# Mutational analysis of a nanobody designed against a STAS domain protein

Target, a STAS domain-containing protein from Amycolatopsis magusensis: MDFSVHRPGPPLSVRTTLLGDEIGLLAPTGDIDMATAPLLAAAFADLRKEHAPRAVVVELAGVNFLGSAGLSCLANVRADTELALSRLTHAVRRALEVGGLREYFPCYDTTEEARDGLRQRLSASVDRSA

Starting binder, a 122-residue nanobody: QVQLVESGGGSVQPGGSLRLSCVVSGYSIRRLIMGWFRQVPGKGLEWVSGIRGDTGTTYYADSVKGRFTISQDNAKNTVYLQMNSLKPEDTAMYYCAAIERNLETNIYTMYWGKGTQVTVSS

Backbone model:
């Protein structure tokens, strides 16, 4: 019997929803690694295509492993759309520090604070253009 | 429930070619995002290639660009990976995977096949 077909880490699922005010939410649960990062990317691509949010929150309370593929996926999201992270676990916070990306992503203790922070950034963008 | 069955693995000399197939049942591949992954024993999984069923858009890891081609045949509900110019480092168990979106909940999940072995050696 060959158990090598068992994939590393728990399966990932990703929930998408809208938080209002043109802000989307991606809520992954499980490990984000080379095998699962494509699922997060696919969920973002659909959210973007269907709703064109001006910003997104990635809620990370269900994530206890964030590998280099996951960091790259988050960076790609950030390059495309205003991004904030919320509810980081200790492991994810550590992964951002090791990857040199701690200051690249705005991080908040709660999803509501992340949404509010994104609203302020989006409003500052509009005010700057006036 | 999405079920995936890979085939087409085998042994080949360096520079040779193989074509992997993934037959999908329980869902139309036009509603899925399909992909190939590989794993060398004792190492982590590596993403290889993907295709969006709705648009036909294809994606490749840098390590396989120009050598591998992913495609779909909607009539057979099957995804293929054409592997050309194979190298010893391509030796791995290759897995087909599918991403499904539940339209009621907006929850995305992945399904995996059992794998098919590819061995590239002299």
């Amino acid at each position: 019997m060959d158990f090598s077909v068992h994939r590393p880490g728990p399966p990932l699922s990703v929930r998408t929803t809208l938080l209002g005010d043109e802000i989307g939410l991606l809520a992954p649960t499980g490990d984000i690694d080379m095998a699962t990062a494509p699922l997060l990317a696919a969920a973002f691509a659909d959210l973007r295509k269907e709703h064109a949010p001006r910003a997104v929150v990635v809620e990370l309370a269900g994530v206890n492993f964030l590998g280099s593929a996951g960091l790259s996926c988050l960076a790609n999201v950030r390059a495309d759309t205003e991004l904030a992270l919320s509810r980081l676990t200790h492991a994810v916070r550590r992964a951002l520090e090791v990857g040199g990306l701690r200051e690249y992503f705005p991080c908040y203790d709660t999803t509501e604070e992340a949404r509010d922070g994104l609203r302020q950034r989006l409003s500052a963008s509009v005010d700057r253009s006036a | 429930q999405v079920q995936l069955v890979e085939s087409g693995g085998g042994s080949v000399q360096p520079g040779g070619s193989l074509r992997l197939s993934c037959v999908v049942s329980g869902y139309s591949i036009r509603r899925l995002i399909m992909g190939w992954f590989r794993q060398v024993p004792g190492k982590g999984l590596e993403w290889v290639s993907g295709i969006r069923g709705d648009t036909g858009t294809t994606y490749y890891a840098d390590s396989v660009k120009g050598r591998f081609t992913i495609s779909q045949d909607n009539a057979k509900n099957t995804v293929y990976l054409q592997m050309n110019s194979l190298k010893p480092e391509d030796t791995a168990m290759y897995y087909c995977a599918a991403i499904e979106r539940n339209l009621e909940t907006n929850i995305y999940t992945m399904y995996w096949g059992k794998g098919t072995q590819v061995t590239v050696s002299s």

The site on the target spans a strand, Ser13 to Thr17, and a neighboring helix. Ala35, Pro38, Leu39, Ala42 and Ala43 form a nonpolar surface leading into and along the helix, followed by the charged Asp46, Lys49 and Glu50. The nanobody meets this site mainly through CDR3. Numbering is sequential along each chain and follows no antibody scheme.

All structures and changes in binding are computed, and none has been tested by experiment. Each variant is built from and compared with the parent, the best design up to that point.

## I99L/I107T/Y108F

The CDR3 variant I99L/I107T/Y108F is predicted to bind much more weakly than the starting design. In the parent, Ile99 rests on target Pro38 and Leu39, and Ile107 on target Arg15. Binder Tyr108 lies between strand and helix and hydrogen bonds to target Asp46. The mutations alter branching at 99, reduce nonpolar surface at 107 and remove the hydroxyl at 108. The variant cannot be placed reliably on the target, and no single mutation can be blamed.

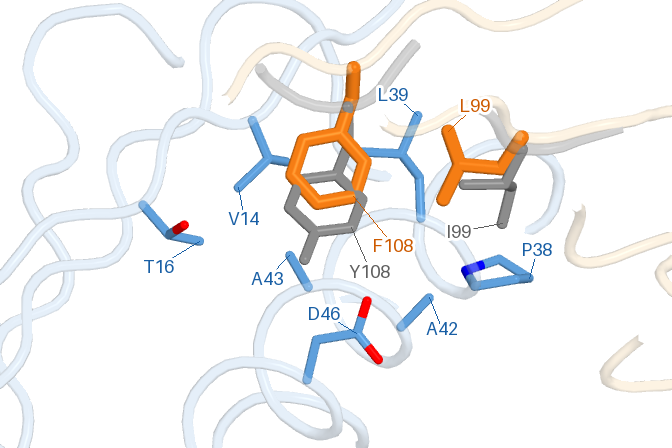
Y108F and I99L overlaid on the parent's pose, with old side chains in gray, new ones in orange and target residues, including Val14, Pro38, Leu39 and Asp46, in blue. Here and below, any dashes link polar atoms that lie close in one sampled model; the discussion ignores those that don't recur across predictions.

## R101W

R101W, also in CDR3, is predicted to impair binding severely. Binder Arg101 forms a salt bridge with target Glu50, which the bulky, neutral tryptophan cannot reproduce. Losing this charge pair is a likely cause, although the variant's binding mode is too uncertain to show where the indole goes.

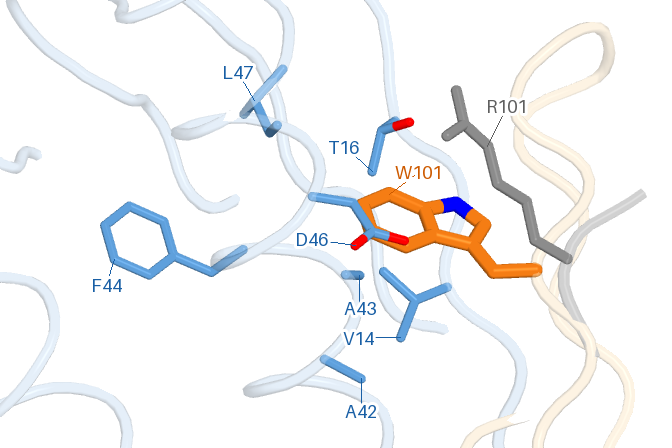
R101W overlaid on the parent's pose, near target Ala43, Asp46 and Leu47.

## Y108T

With Y108T, the nanobody is predicted to bind far more weakly. Binder Tyr108 pairs its backbone with that of target Val14, lies against target Val14, Thr16, Leu39, Ala43 and Asp46, and hydrogen bonds to that aspartate. Threonine retains a hydroxyl but is probably too short to span strand and helix. No dependable model of the complex emerges.

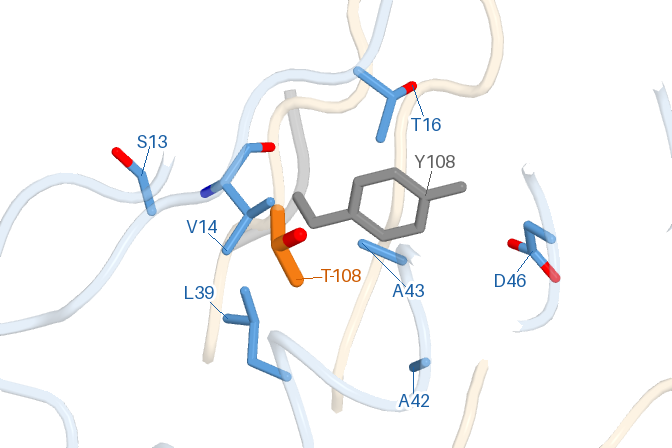
Y108T overlaid on the parent's pose, with target Val14, Thr16, Leu39 and Asp46.

## T109P

T109P is predicted to impair binding strongly. In CDR3, Thr109 only grazes target Leu12, Ser13 and Leu39, yet the variant has no well-defined position on the target. Proline removes an amide hydrogen and restricts the backbone, so it may distort the adjacent binder segment that pairs with the target strand.

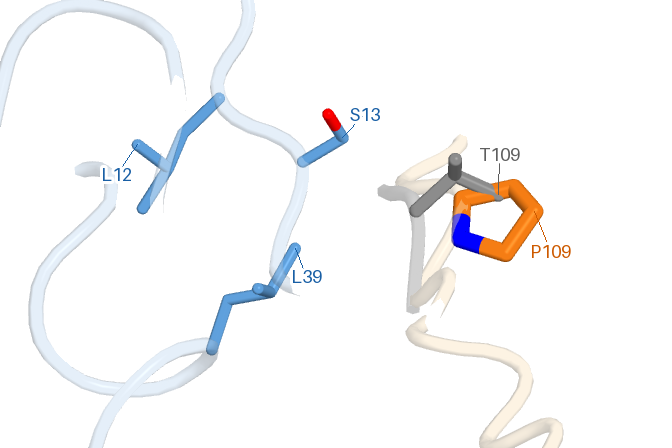
T109P overlaid on the parent's pose, beside target Leu12, Ser13 and Leu39.

## M110Q

M110Q, near the end of CDR3, is predicted to improve binding. Methionine leans on target Leu39, and glutamine keeps that contact while adding a hydrogen bond to the backbone of target Ala35. A polar tip on a side chain of similar length plausibly explains the gain, which comes despite a lost contact between framework Leu45 and target Pro8. This variant becomes the parent.

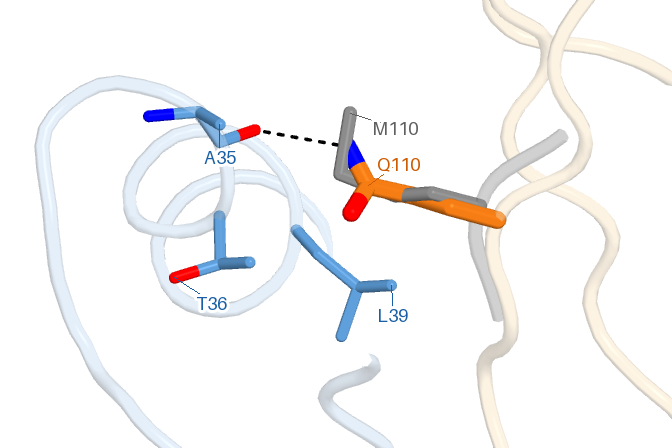
M110Q with target Ala35, Thr36 and Leu39.

## T109H

Added to the new parent, T109H is predicted to impair binding sharply. Histidine, like threonine, makes only glancing contact with target Leu12, Ser13 and Leu39, and binder Leu45 regains its contact with target Pro8. These contacts do not explain the loss, and the parent is kept.

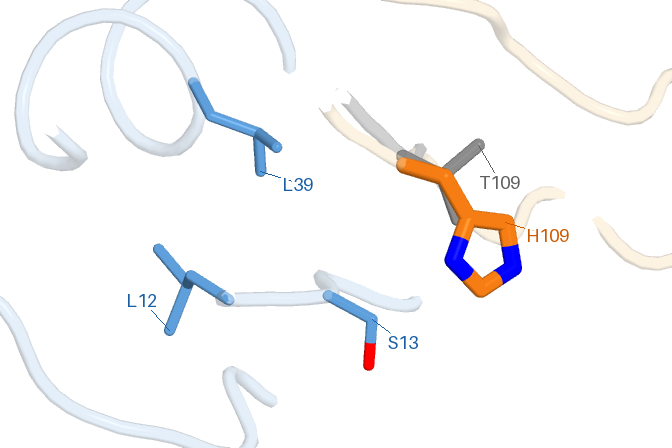
T109H with target Leu12, Ser13 and Leu39.

## R101G/N106G/Y108H

The R101G/N106G/Y108H variant is predicted to bind much more weakly. In this parent, Arg101 forms salt bridges with target Asp46 and Glu50, while binder Asn106 lies against target Thr16 and pairs with its backbone. The glycines remove these side chains and may loosen CDR3, and histidine offers a smaller, more polar ring than tyrosine. The modeled complex is unreliable, and the three effects cannot be separated.

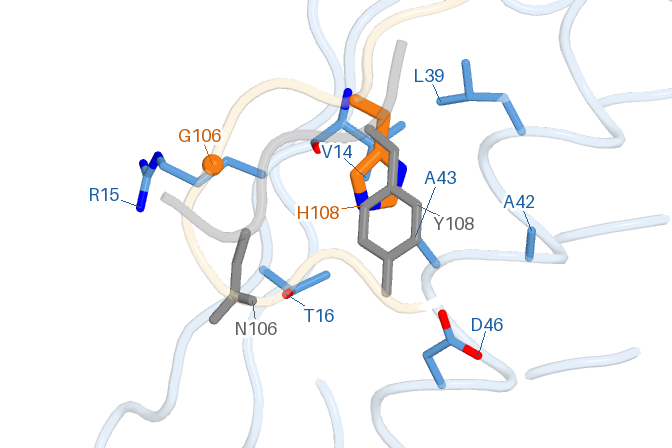
Y108H and N106G overlaid on the parent's pose, with target Val14, Thr16, Leu39 and Asp46.

## Y108R

Y108R is predicted to impair binding by a wide margin. Arginine could in principle pair with target Asp46, but the variant finds no convincing placement. A flexible, charged side chain probably suits the nonpolar surface of target Val14, Leu39 and Ala43 less well than the tyrosine ring does.

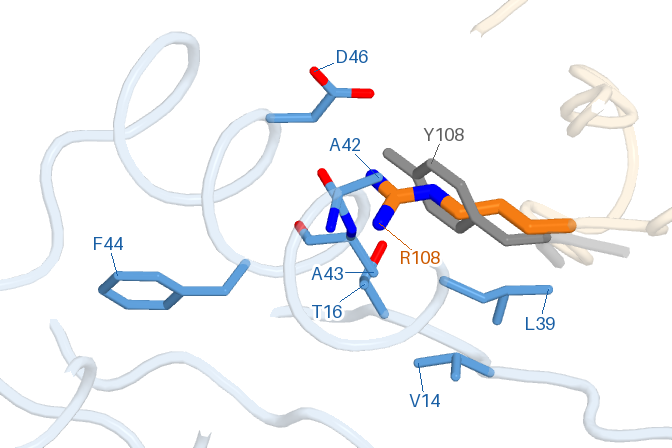
Y108R overlaid on the parent's pose, with target Val14, Leu39, Ala43 and Asp46.

## E100I

The E100I variant is predicted to bind more tightly and becomes the parent. Neither glutamate nor isoleucine at this CDR3 position makes lasting contact with the target, so direct contacts do not account for the gain. Isoleucine may steady the loop, or removing a negative charge may ease the approach to target Asp46 and Glu50.

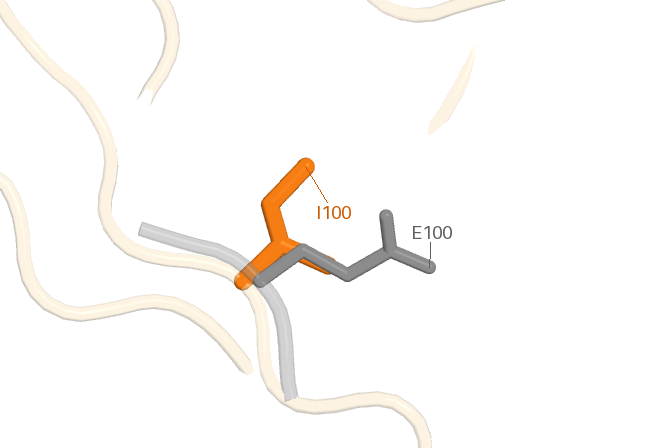
E100I, with no target residue close enough to be shown.

## L32A/I33V/T109H

Together, L32A/I33V/T109H are predicted to improve binding, and all three are carried forward. In CDR1, position 32 has no persistent target contact before or after, and Val33 rests on target Ala42 as isoleucine did. Binder His109 only brushes target Leu12, Ser13 and Leu39. Elsewhere, binder Asp54 comes near the like-charged target Asp46, binder Arg101 loses its salt bridge to that aspartate, and binder Leu45 leaves target Ala35.

None of these shifts explains the gain. Because T109H alone is strongly unfavorable in an earlier parent, its effect may depend on E100I or the smaller CDR1 side chains, or the CDR1 mutations may outweigh it.

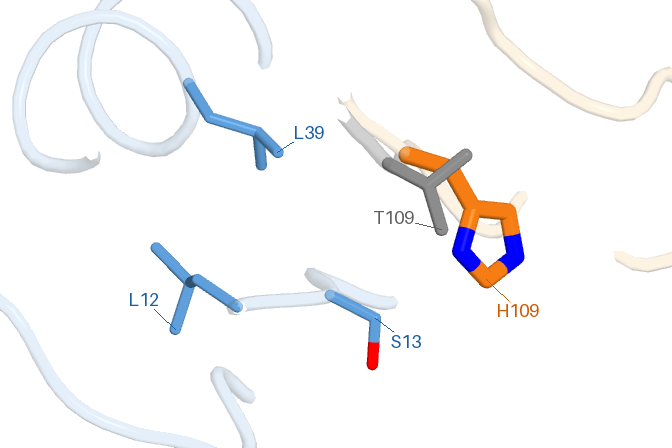
T109H in the triple variant, with target Leu12, Ser13 and Leu39.

## T105V

T105V is predicted to leave binding essentially unchanged, and the parent is retained. Both residues at this CDR3 position make only marginal contact with target Arg15. Valine has nearly the shape of threonine, which suggests that the hydroxyl contributes little here.

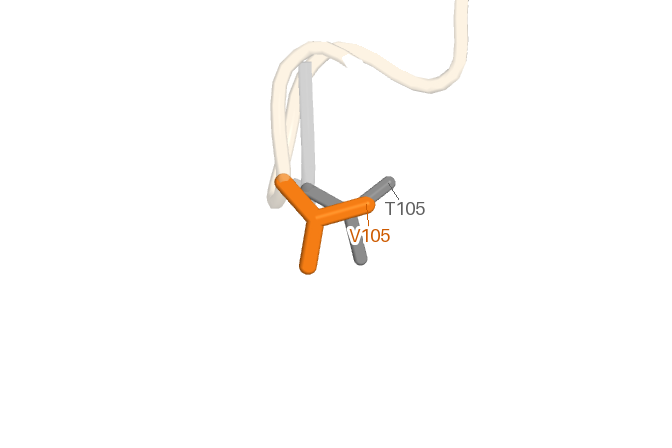
T105V, with no target residue near enough to be drawn.

## Y108D

With Y108D, the nanobody is predicted to bind far more weakly, and its orientation on the target becomes uncertain. Aspartate removes the ring that covers target Val14, Leu39 and Ala43. It would also put a negative charge near target Asp46, possibly exchanging a hydrogen bond for repulsion.

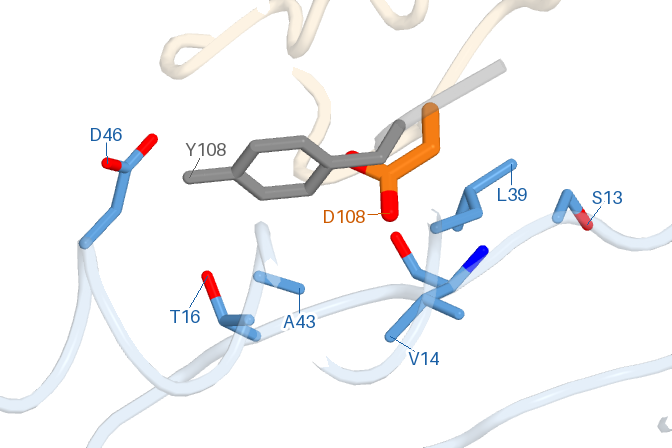
Y108D overlaid on the parent's pose, with target Val14, Leu39, Ala43 and Asp46.

## D54A/I99V/Y108N

D54A/I99V/Y108N is predicted to impair binding greatly. In CDR2, Asp54 sits near target Asp46 but also forms a salt bridge with target Lys49, so alanine removes an attraction along with a possible repulsion. Valine shortens binder Ile99, which covers target Pro38, Leu39 and Ala42. The variant yields no trustworthy complex. Given the single mutations at 108, losing the tyrosine could suffice, but its share is not isolated here.

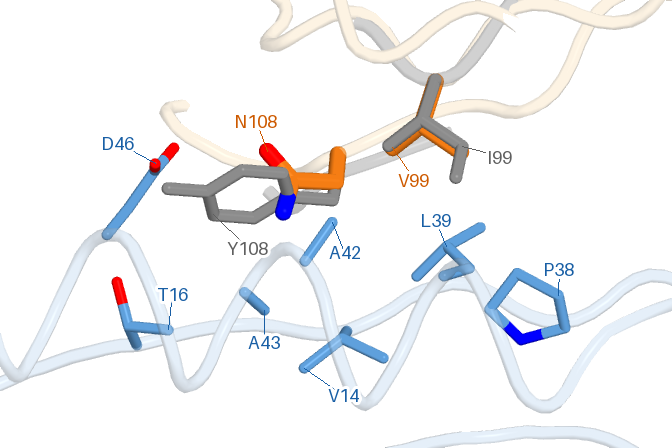
Y108N and I99V overlaid on the parent's pose, with target Val14, Pro38, Leu39 and Asp46.

## R52E

The CDR2 charge reversal R52E is predicted to impair binding. Binder Arg52 forms a salt bridge with target Asp46, whereas glutamate makes no sustained target contact. The lost charge pair is the likely cause, and renewed contact between binder Leu45 and target Ala35 does not make up for it.

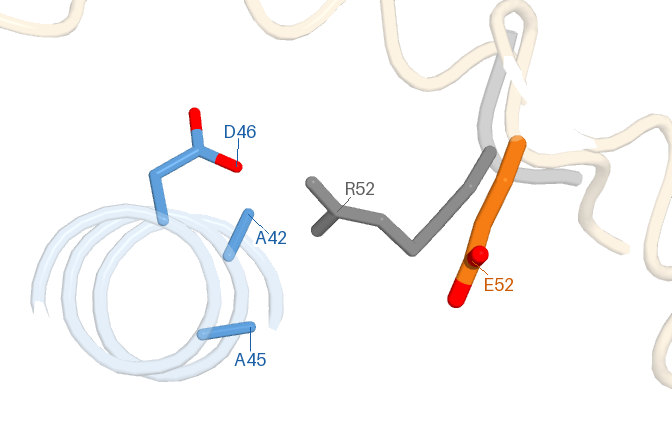
R52E with target Ala42, Ala45 and Asp46.

## R52T/R101K/I107F

The R52T/R101K/I107F variant is predicted to bind much more weakly. Threonine gives up the salt bridge to target Asp46, lysine keeps the charge facing target Glu50 but alters its reach and geometry, and phenylalanine enlarges the side chain lying on target Arg15. With three mutations and no reliable bound arrangement, the cause remains unresolved.

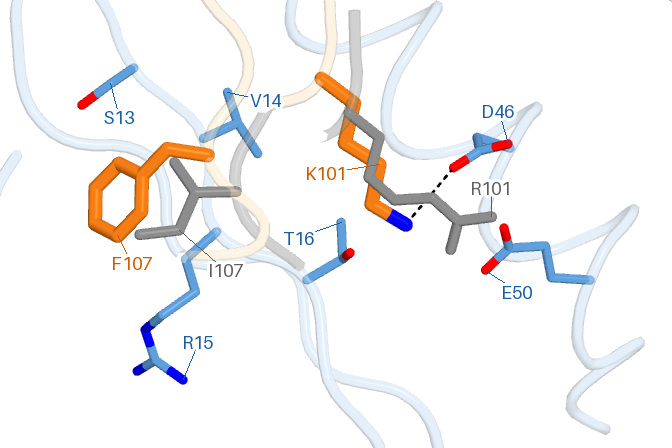
I107F and R101K with target Arg15, Asp46 and Glu50.

## R101L

R101L is predicted to impair binding severely. The salt bridge to target Glu50 disappears and leucine finds no stable contact in its place, although binder Leu45 again meets target Ala35. Since leucine and tryptophan both fare poorly here, the missing charge is a more likely explanation than bulk alone.

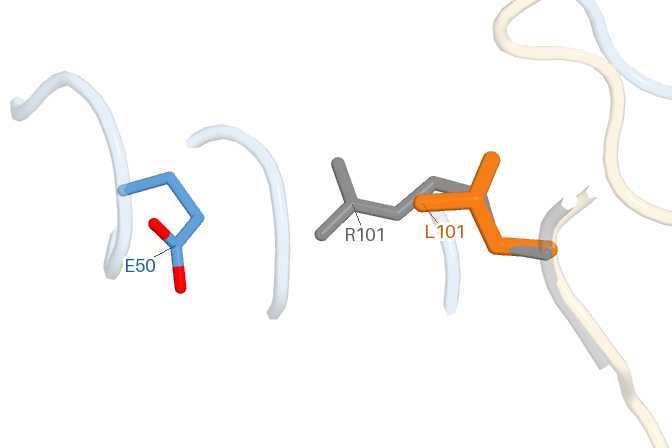
R101L with target Glu50.

## Q110N

With Q110N, the nanobody is predicted to bind far more weakly. Asparagine still touches target Leu39 but loses the hydrogen bond to the backbone of target Ala35. It carries the same amide as glutamine on a chain one methylene shorter, which suggests that reach is decisive.

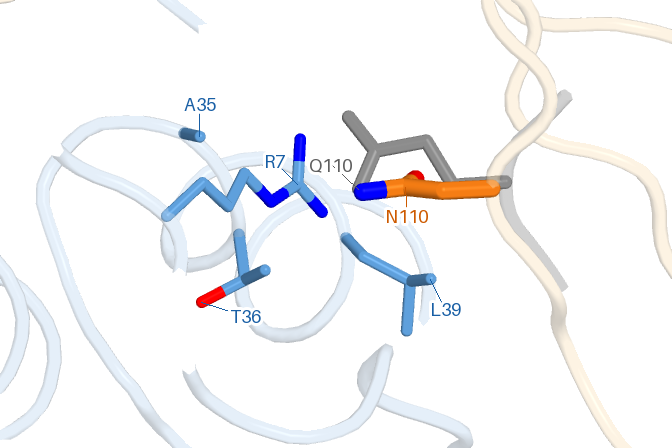
Q110N with target Arg7, Ala35, Thr36 and Leu39.

## L32A/I33V/E100I/T109H/M110Q

The best design carries L32A/I33V/E100I/T109H/M110Q. It is predicted to bind much more tightly than the starting nanobody, and its interface is modeled with confidence.

Final sequence: QVQLVESGGGSVQPGGSLRLSCVVSGYSIRRAVMGWFRQVPGKGLEWVSGIRGDTGTTYYADSVKGRFTISQDNAKNTVYLQMNSLKPEDTAMYYCAAIIRNLETNIYHQYWGKGTQVTVSS

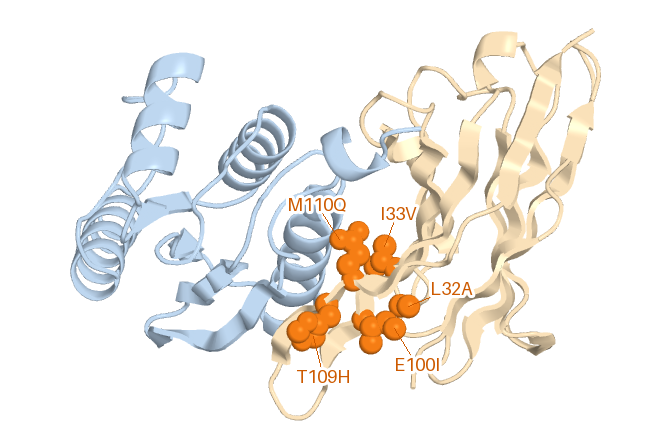
The final complex, with the target in pale blue, the binder in pale orange and side chains that differ from the start as orange spheres.

The predictions favor a binder whose CDR3 backbone pairs with the target strand, through Asn106 to target Thr16 and Tyr108 to target Val14. Position 108 appears to need tyrosine, whose ring covers the nonpolar surface between strand and helix while its hydroxyl reaches target Asp46. Glutamine is preferred at 110, where it lies on target Leu39 and reaches the backbone of target Ala35. Nonpolar binder residues cover the rest of this surface, with Ile99 and Val33 on the helix and framework Phe37 and Trp112 on target Ala35.

At the charged end of the helix, the models favor binder Arg52 opposite target Asp46 and binder Arg101 opposite target Glu50. Away from the main contacts, they prefer isoleucine to glutamate at binder position 100, and support Ala32, Val33 and His109 only as a set. They argue against small or charged residues at 108, neutral hydrophobic ones at 101, an acid at 52, proline at 109 and a shorter amide at 110.